Student: The site on this target has a tryptophan sitting on a strand, among other aromatic and aliphatic side chains. The protein is ribosomal silencing factor RsfS from Bacteroidota, and the binder is a helical minibinder of 77 residues.

Target: MNDTKNLVETITKGIQEKKGHGIVIADLSKIDGTICQYFVICHGNSPQQVEAIAESVSDYVREIHGEKPINCAGLGNNLWVAIDYADVLVHIFIPETREYYDLEHLWEDAKLTRIADLD

Starting binder: MKKEELKKRRKKKIKKFFKDIRDAIKQLENGELNAETAKAFIDIFEGGKLAIANKKDREEFAKLLEELKELYKKLLQ

Tutor: That residue is the target's Trp80. All the structures and binding outcomes we discuss are computed, and none is measured. Each mutant is built on and compared with the incumbent, the best design so far. Replacements are always in the binder.

Student: Take Arg10Tyr + Phe17Thr, in the first helix. Arg10 hydrogen-bonds to the backbone of the target's Leu106, lies against Trp107 and forms a salt bridge with Asp109. Phe17 rests on the target's Tyr101 and Leu106.

Tutor: Predicted binding is greatly reduced. The mutant has no reliable placement, so its contacts are uncertain. Losing a charged anchor or a large hydrophobic ring could each be responsible.

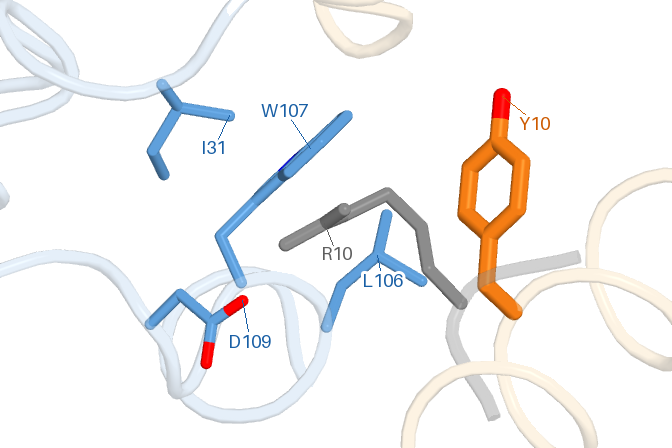
Arg10Tyr near the target's Leu106, Trp107 and Asp109, with the old side chain gray, the new one orange and target residues blue. Each close-up shows one of several predicted models, with close polar atoms joined by dashes; the text goes by what most predictions agree on, which may be fewer bonds.

Student: What about Arg10Met + Asp43His? Asp43, in the second helix, touches the target's Gly74 and hydrogen-bonds to Asn77.

Tutor: This pair is predicted to impair binding severely. Met10 keeps only the contact with the target's Trp107, and His43 meets Gly74 and Asn77 without a hydrogen bond. Lost polar contacts are a likely cause, though the replacements cannot be separated.

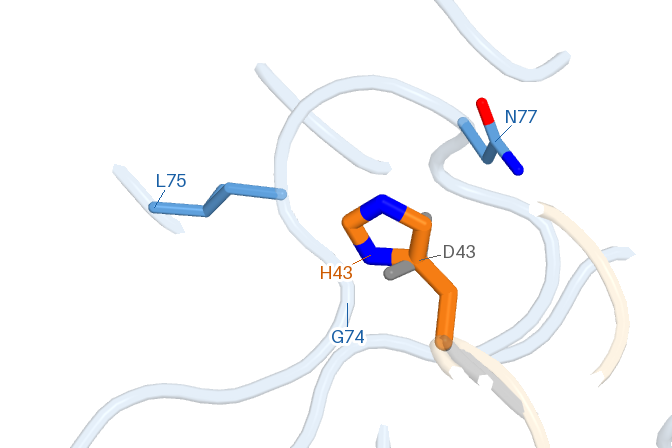
Asp43His beside the target's Gly74, Leu75 and Asn77.

Student: Glu46Lys reverses a charge that lies against the target's Ala73.

Tutor: Predicted binding is unchanged, and the starting design stays. Lys46 touches the same alanine, which suggests that charge matters little here.

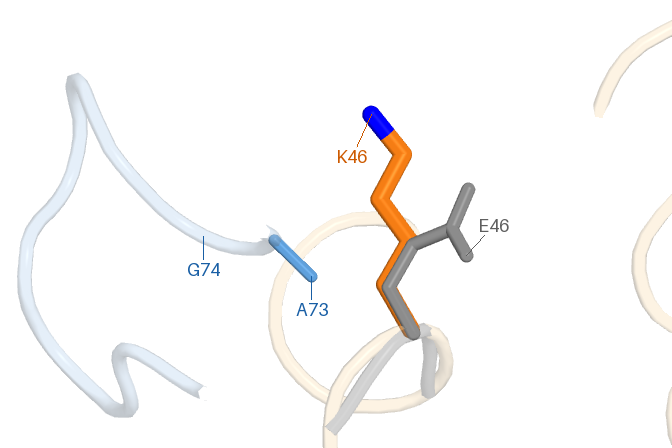
Glu46Lys beside the target's Ala73 and Gly74.

Student: And Leu50Asp, where the leucine contacts the target's Ala82?

Tutor: Predicted affinity is about the same, so it is not adopted. Asp50 still meets Ala82, but sits near the like charge of the target's Asp84. New contacts elsewhere, including binder Phe17 with target Trp80, may offset that.

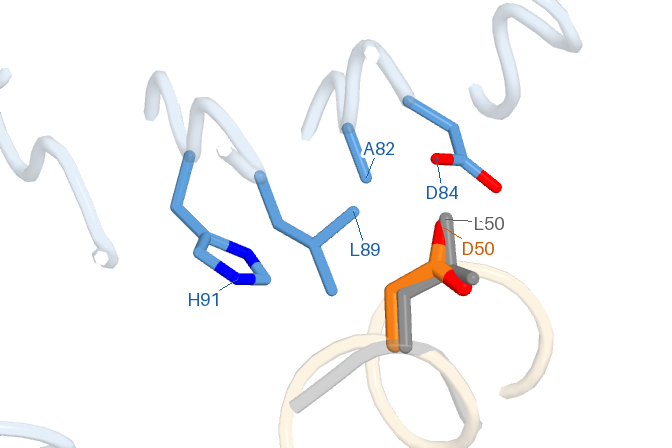
Leu50Asp with the target's Ala82, Asp84, Leu89 and His91.

Student: Leu6Phe changes a first-helix residue that lies along the target's Glu108 and Asp109.

Tutor: It is predicted to improve binding, and this mutant becomes the incumbent. Phe6 has the same partners. Its broad ring may cover their nonpolar atoms more fully, although the contacts alone do not explain the gain.

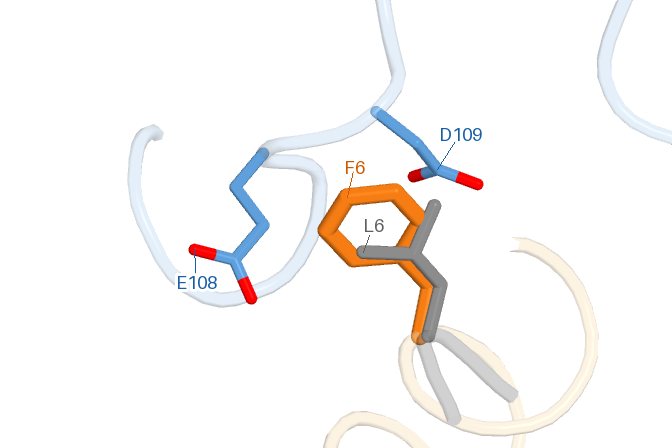
Leu6Phe beside the target's Glu108 and Asp109.

Student: How does Lys3Gln + Lys13Ile fare? Lys3 has a salt bridge to the target's Asp32, and Lys13 leans on His105 and Leu106.

Tutor: Predicted binding holds level, and the incumbent stays. Gln3 makes no lasting contact, while Ile13 keeps both partners. The salt bridge seems dispensable, at least in this pairing, and lysine's hydrocarbon stem may be what serves at position 13.

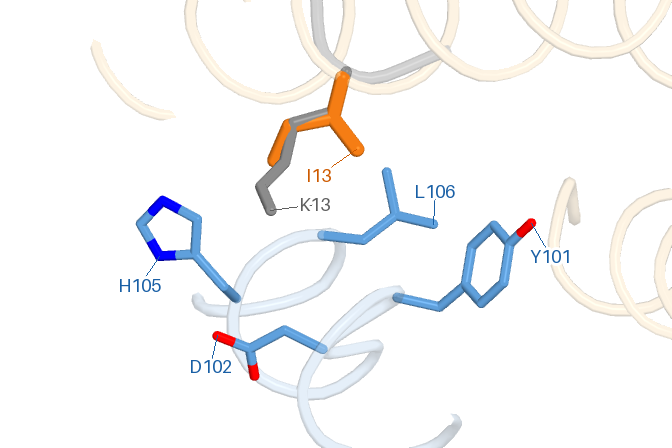
Lys13Ile with the target's Tyr101, His105 and Leu106.

Student: Consider Asp43Tyr. In the incumbent, the aspartate touches the target's Gly74 and hydrogen-bonds to both the backbone and side chain of Asn77.

Tutor: It is expected neither to help nor to hurt, so Asp43 remains. Tyr43 lies against both residues without the hydrogen bonds. Perhaps the ring's surface makes up for them.

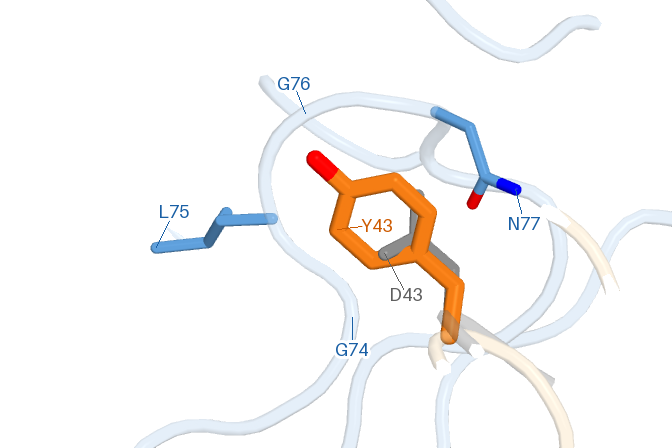
Asp43Tyr along the target's loop from Gly74 to Asn77.

Student: What of Ala51Val? This second-helix alanine contacts the target's Trp80 and Leu103, and its backbone hydrogen-bonds to Trp107.

Tutor: Predicted affinity is far lower. Val51 retains only Trp80, and the binder's nearby Ala53 loses its backbone hydrogen bond to the target's Ile35. The branched side chain probably keeps the helix from seating closely.

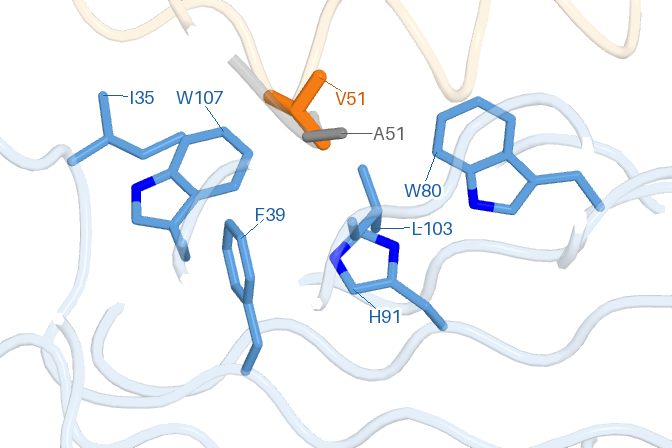
Ala51Val among the target's Phe39, Trp80, Leu103 and Trp107.

Student: Then Lys13Phe + Ala40Arg. Lys13 rests on the target's His105 and Leu106, while Ala40 only grazes Asn77 and Leu79.

Tutor: Predicted binding is essentially unchanged, and neither is kept. Phe13 meets the target's Tyr101 and Leu106, and Arg40 reaches Asn77 and Leu79. The binder's Ile44 loses Trp80 and Ala51 loses its hydrogen bond, so gains and losses may cancel.

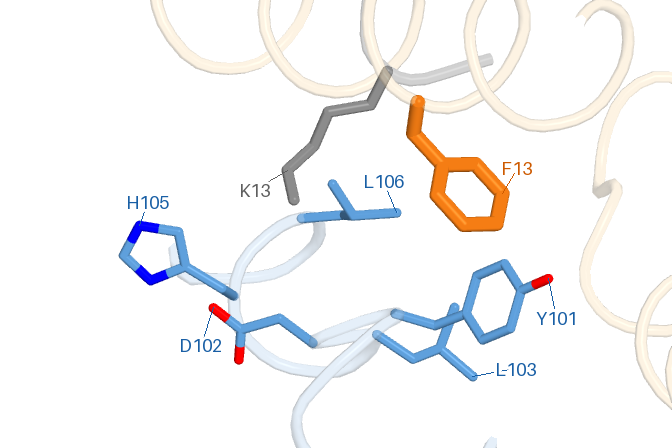
Lys13Phe with the target's Tyr101, His105 and Leu106.

Student: What happens with Arg10Met + Lys55Arg? Arg10 engages the target's Leu106, Trp107 and Asp109, and Lys55, in the third helix, touches Ile35.

Tutor: The pair is expected to reduce affinity sharply. Arg55 still touches Ile35, but Met10 keeps only a contact with Leu106, without the hydrogen bond or salt bridge. The binder's Phe6 and Arg9 also let go of the target's Glu108. Every mutant lacking Arg10 has fallen steeply in the predictions, which implicates that residue, though it is never replaced alone.

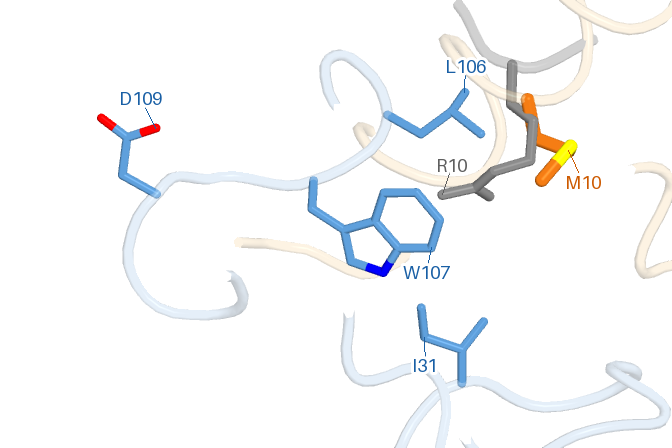
Arg10Met with the target's Ile31, Leu106, Trp107 and Asp109.

Student: Ala51Trp puts an indole in place of the methyl that meets the target's Trp80 and Leu103.

Tutor: It is expected to hurt badly. Trp51 keeps those partners and adds Phe39 and Leu106, but the backbone hydrogen bond to Trp107 goes, as does the contact between binder Ile44 and target Trp80. As with valine, bulk probably displaces the helix, however well the chemistry matches.

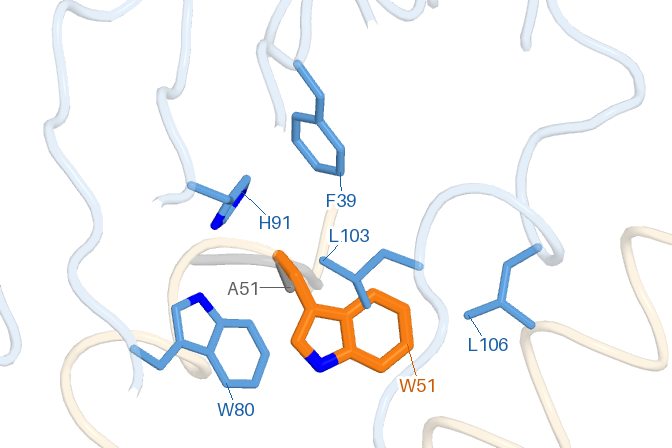
Ala51Trp among the target's Phe39, Trp80, Leu103 and Leu106.

Student: How about Asp43Gln + Gly48Ala? Asp43 touches the target's Gly74 and hydrogen-bonds to Asn77, and Gly48 hardly reaches Trp80.

Tutor: Predicted affinity is higher, and both replacements join Phe6 in the new incumbent. Gln43 keeps the aspartate's contacts and adds a hydrogen bond to the backbone of the target's Leu75. Ala48 sets a methyl against Trp80. Glutamine is longer and can donate hydrogen bonds, while alanine favors a helix more than glycine does, so either or both could account for the gain.

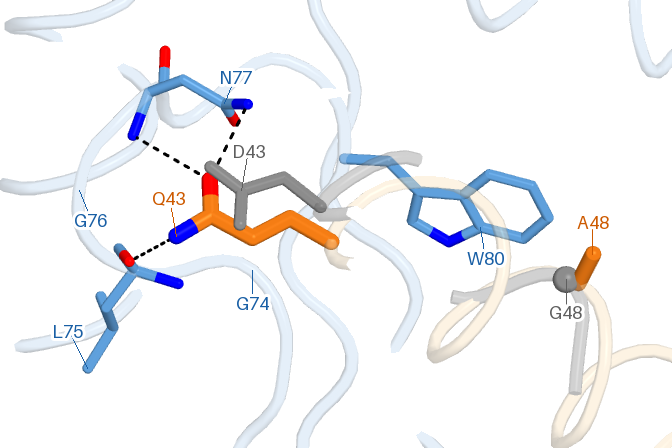
Asp43Gln + Gly48Ala with the target's Gly74 to Asn77 loop and Trp80.

Student: Phe17Trp enlarges the ring that rests on the target's Tyr101 and Leu106.

Tutor: Predicted binding stays much the same, so Phe17 is retained. Trp17 keeps both partners and also reaches Leu103. There seems to be room for a larger aromatic, with no clear reward.

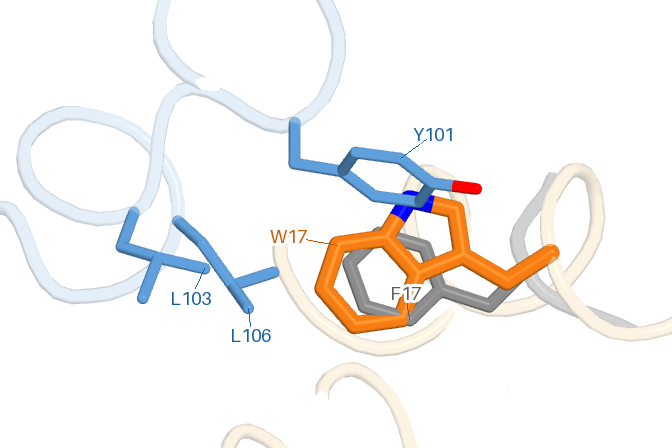
Phe17Trp with the target's Tyr101, Leu103 and Leu106.

Student: And Lys16Pro + Ala40Asp? Lys16 touches the target's Tyr100 in the starting design but has no stable partner in the incumbent. Ala40 just brushes Asn77.

Tutor: Predicted affinity hardly moves, and the incumbent stands. Pro16 has no stable partner either. Asp40 hydrogen-bonds to the target's Asn77, but the binder's Gln43 loses its bond to Leu75, possibly an even trade.

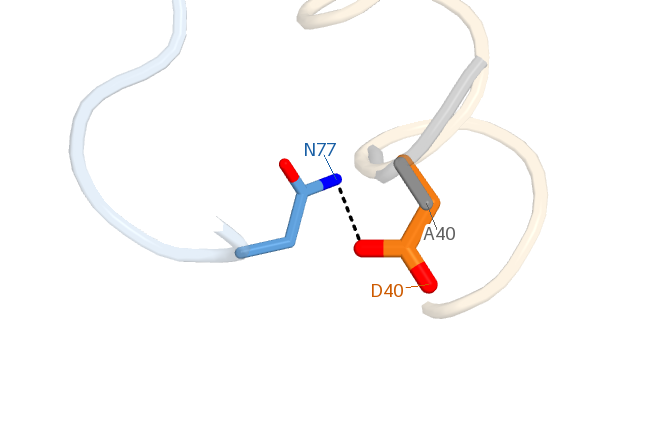
Ala40Asp beside the target's Asn77.

Student: Gly47Ala adds a methyl where the glycine skims the target's Trp80, Ala82 and His91.

Tutor: Predicted binding is unchanged, and Gly47 stays. Ala47 contacts Trp80, and the binder's Leu50 meets Ala82 and Leu89. Meanwhile its Gln43 loses the Leu75 bond and Glu46 leaves Ala73, suggesting a small shift with no net benefit.

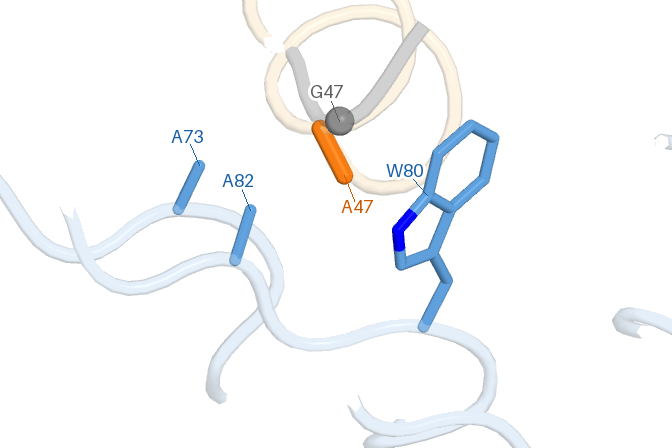
Gly47Ala with the target's Ala73, Trp80 and Ala82.

Student: What does Lys16Pro do alone, given that the lysine has no consistent partner?

Tutor: Predicted affinity is again similar, and it is not carried forward. Pro16 stays clear of the target, while the binder's Lys13 gains a salt bridge to Glu108 and a hydrogen bond to the backbone of His105. Proline usually strains a helix, so this tolerance deserves caution.

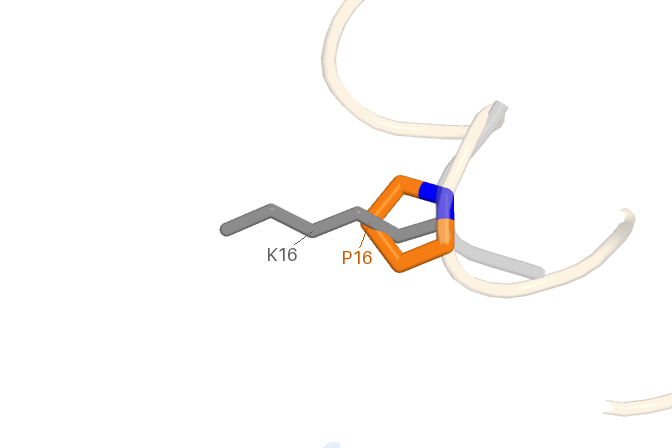
Lys16Pro, with no target residue close enough to be drawn.

Student: Take Ile44Leu + Ala53Pro. Ile44 contacts the target's Leu79, Trp80 and Tyr101. Ala53, in the loop after the second helix, touches Thr34, Phe39 and Trp107 and makes a backbone hydrogen bond with Ile35.

Tutor: Together they are predicted to impair binding greatly. Leu44 loses the target's Leu79, and Pro53 loses Phe39, though the Ile35 bond survives. The binder's Phe17 also slips off Leu106. A poorer fit at either position could be the cause.

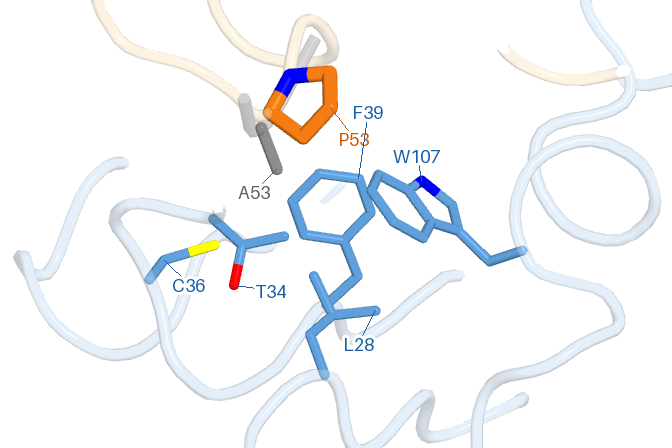
Ala53Pro among the target's Thr34, Cys36, Phe39 and Trp107.

Student: Which design comes out best overall?

Tutor: The one carrying Leu6Phe + Asp43Gln + Gly48Ala. Its predicted binding is much improved over the start, and its interface is modelled with confidence.

Final binder: MKKEEFKKRRKKKIKKFFKDIRDAIKQLENGELNAETAKAFIQIFEGAKLAIANKKDREEFAKLLEELKELYKKLLQ

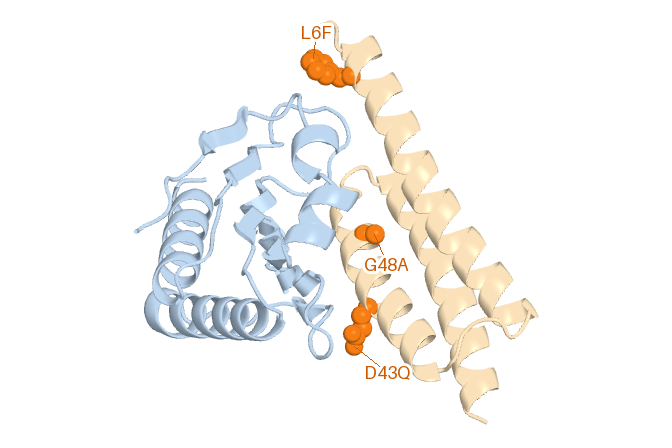
The whole final complex, with the target pale blue, the binder pale orange and side chains that differ from the start as orange spheres.

Student: So what does this target want from a binder?

Tutor: Along the first helix, the predictions favor phenylalanine at 6 against the target's Glu108 and Asp109, arginine at 10 spanning Leu106, Trp107 and Asp109, and an aromatic at 17 on Tyr101 and Leu106.

Around the target's Trp80, they favor a close fit from the binder's Ile44, Ala48 and especially Ala51. Glutamine at 43, adopted together with Ala48, offers hydrogen bonds to the target's Leu75 and Asn77, and alanine at 53 nestles against Phe39 and Trp107. Binder positions 3, 13, 16, 40, 46, 47 and 50 appear more forgiving.

The predictions argue against enlarging Ala51 and, less directly, against giving up Arg10 or combining Leu44 with Pro53. Added contacts alone promise little when they unseat existing ones.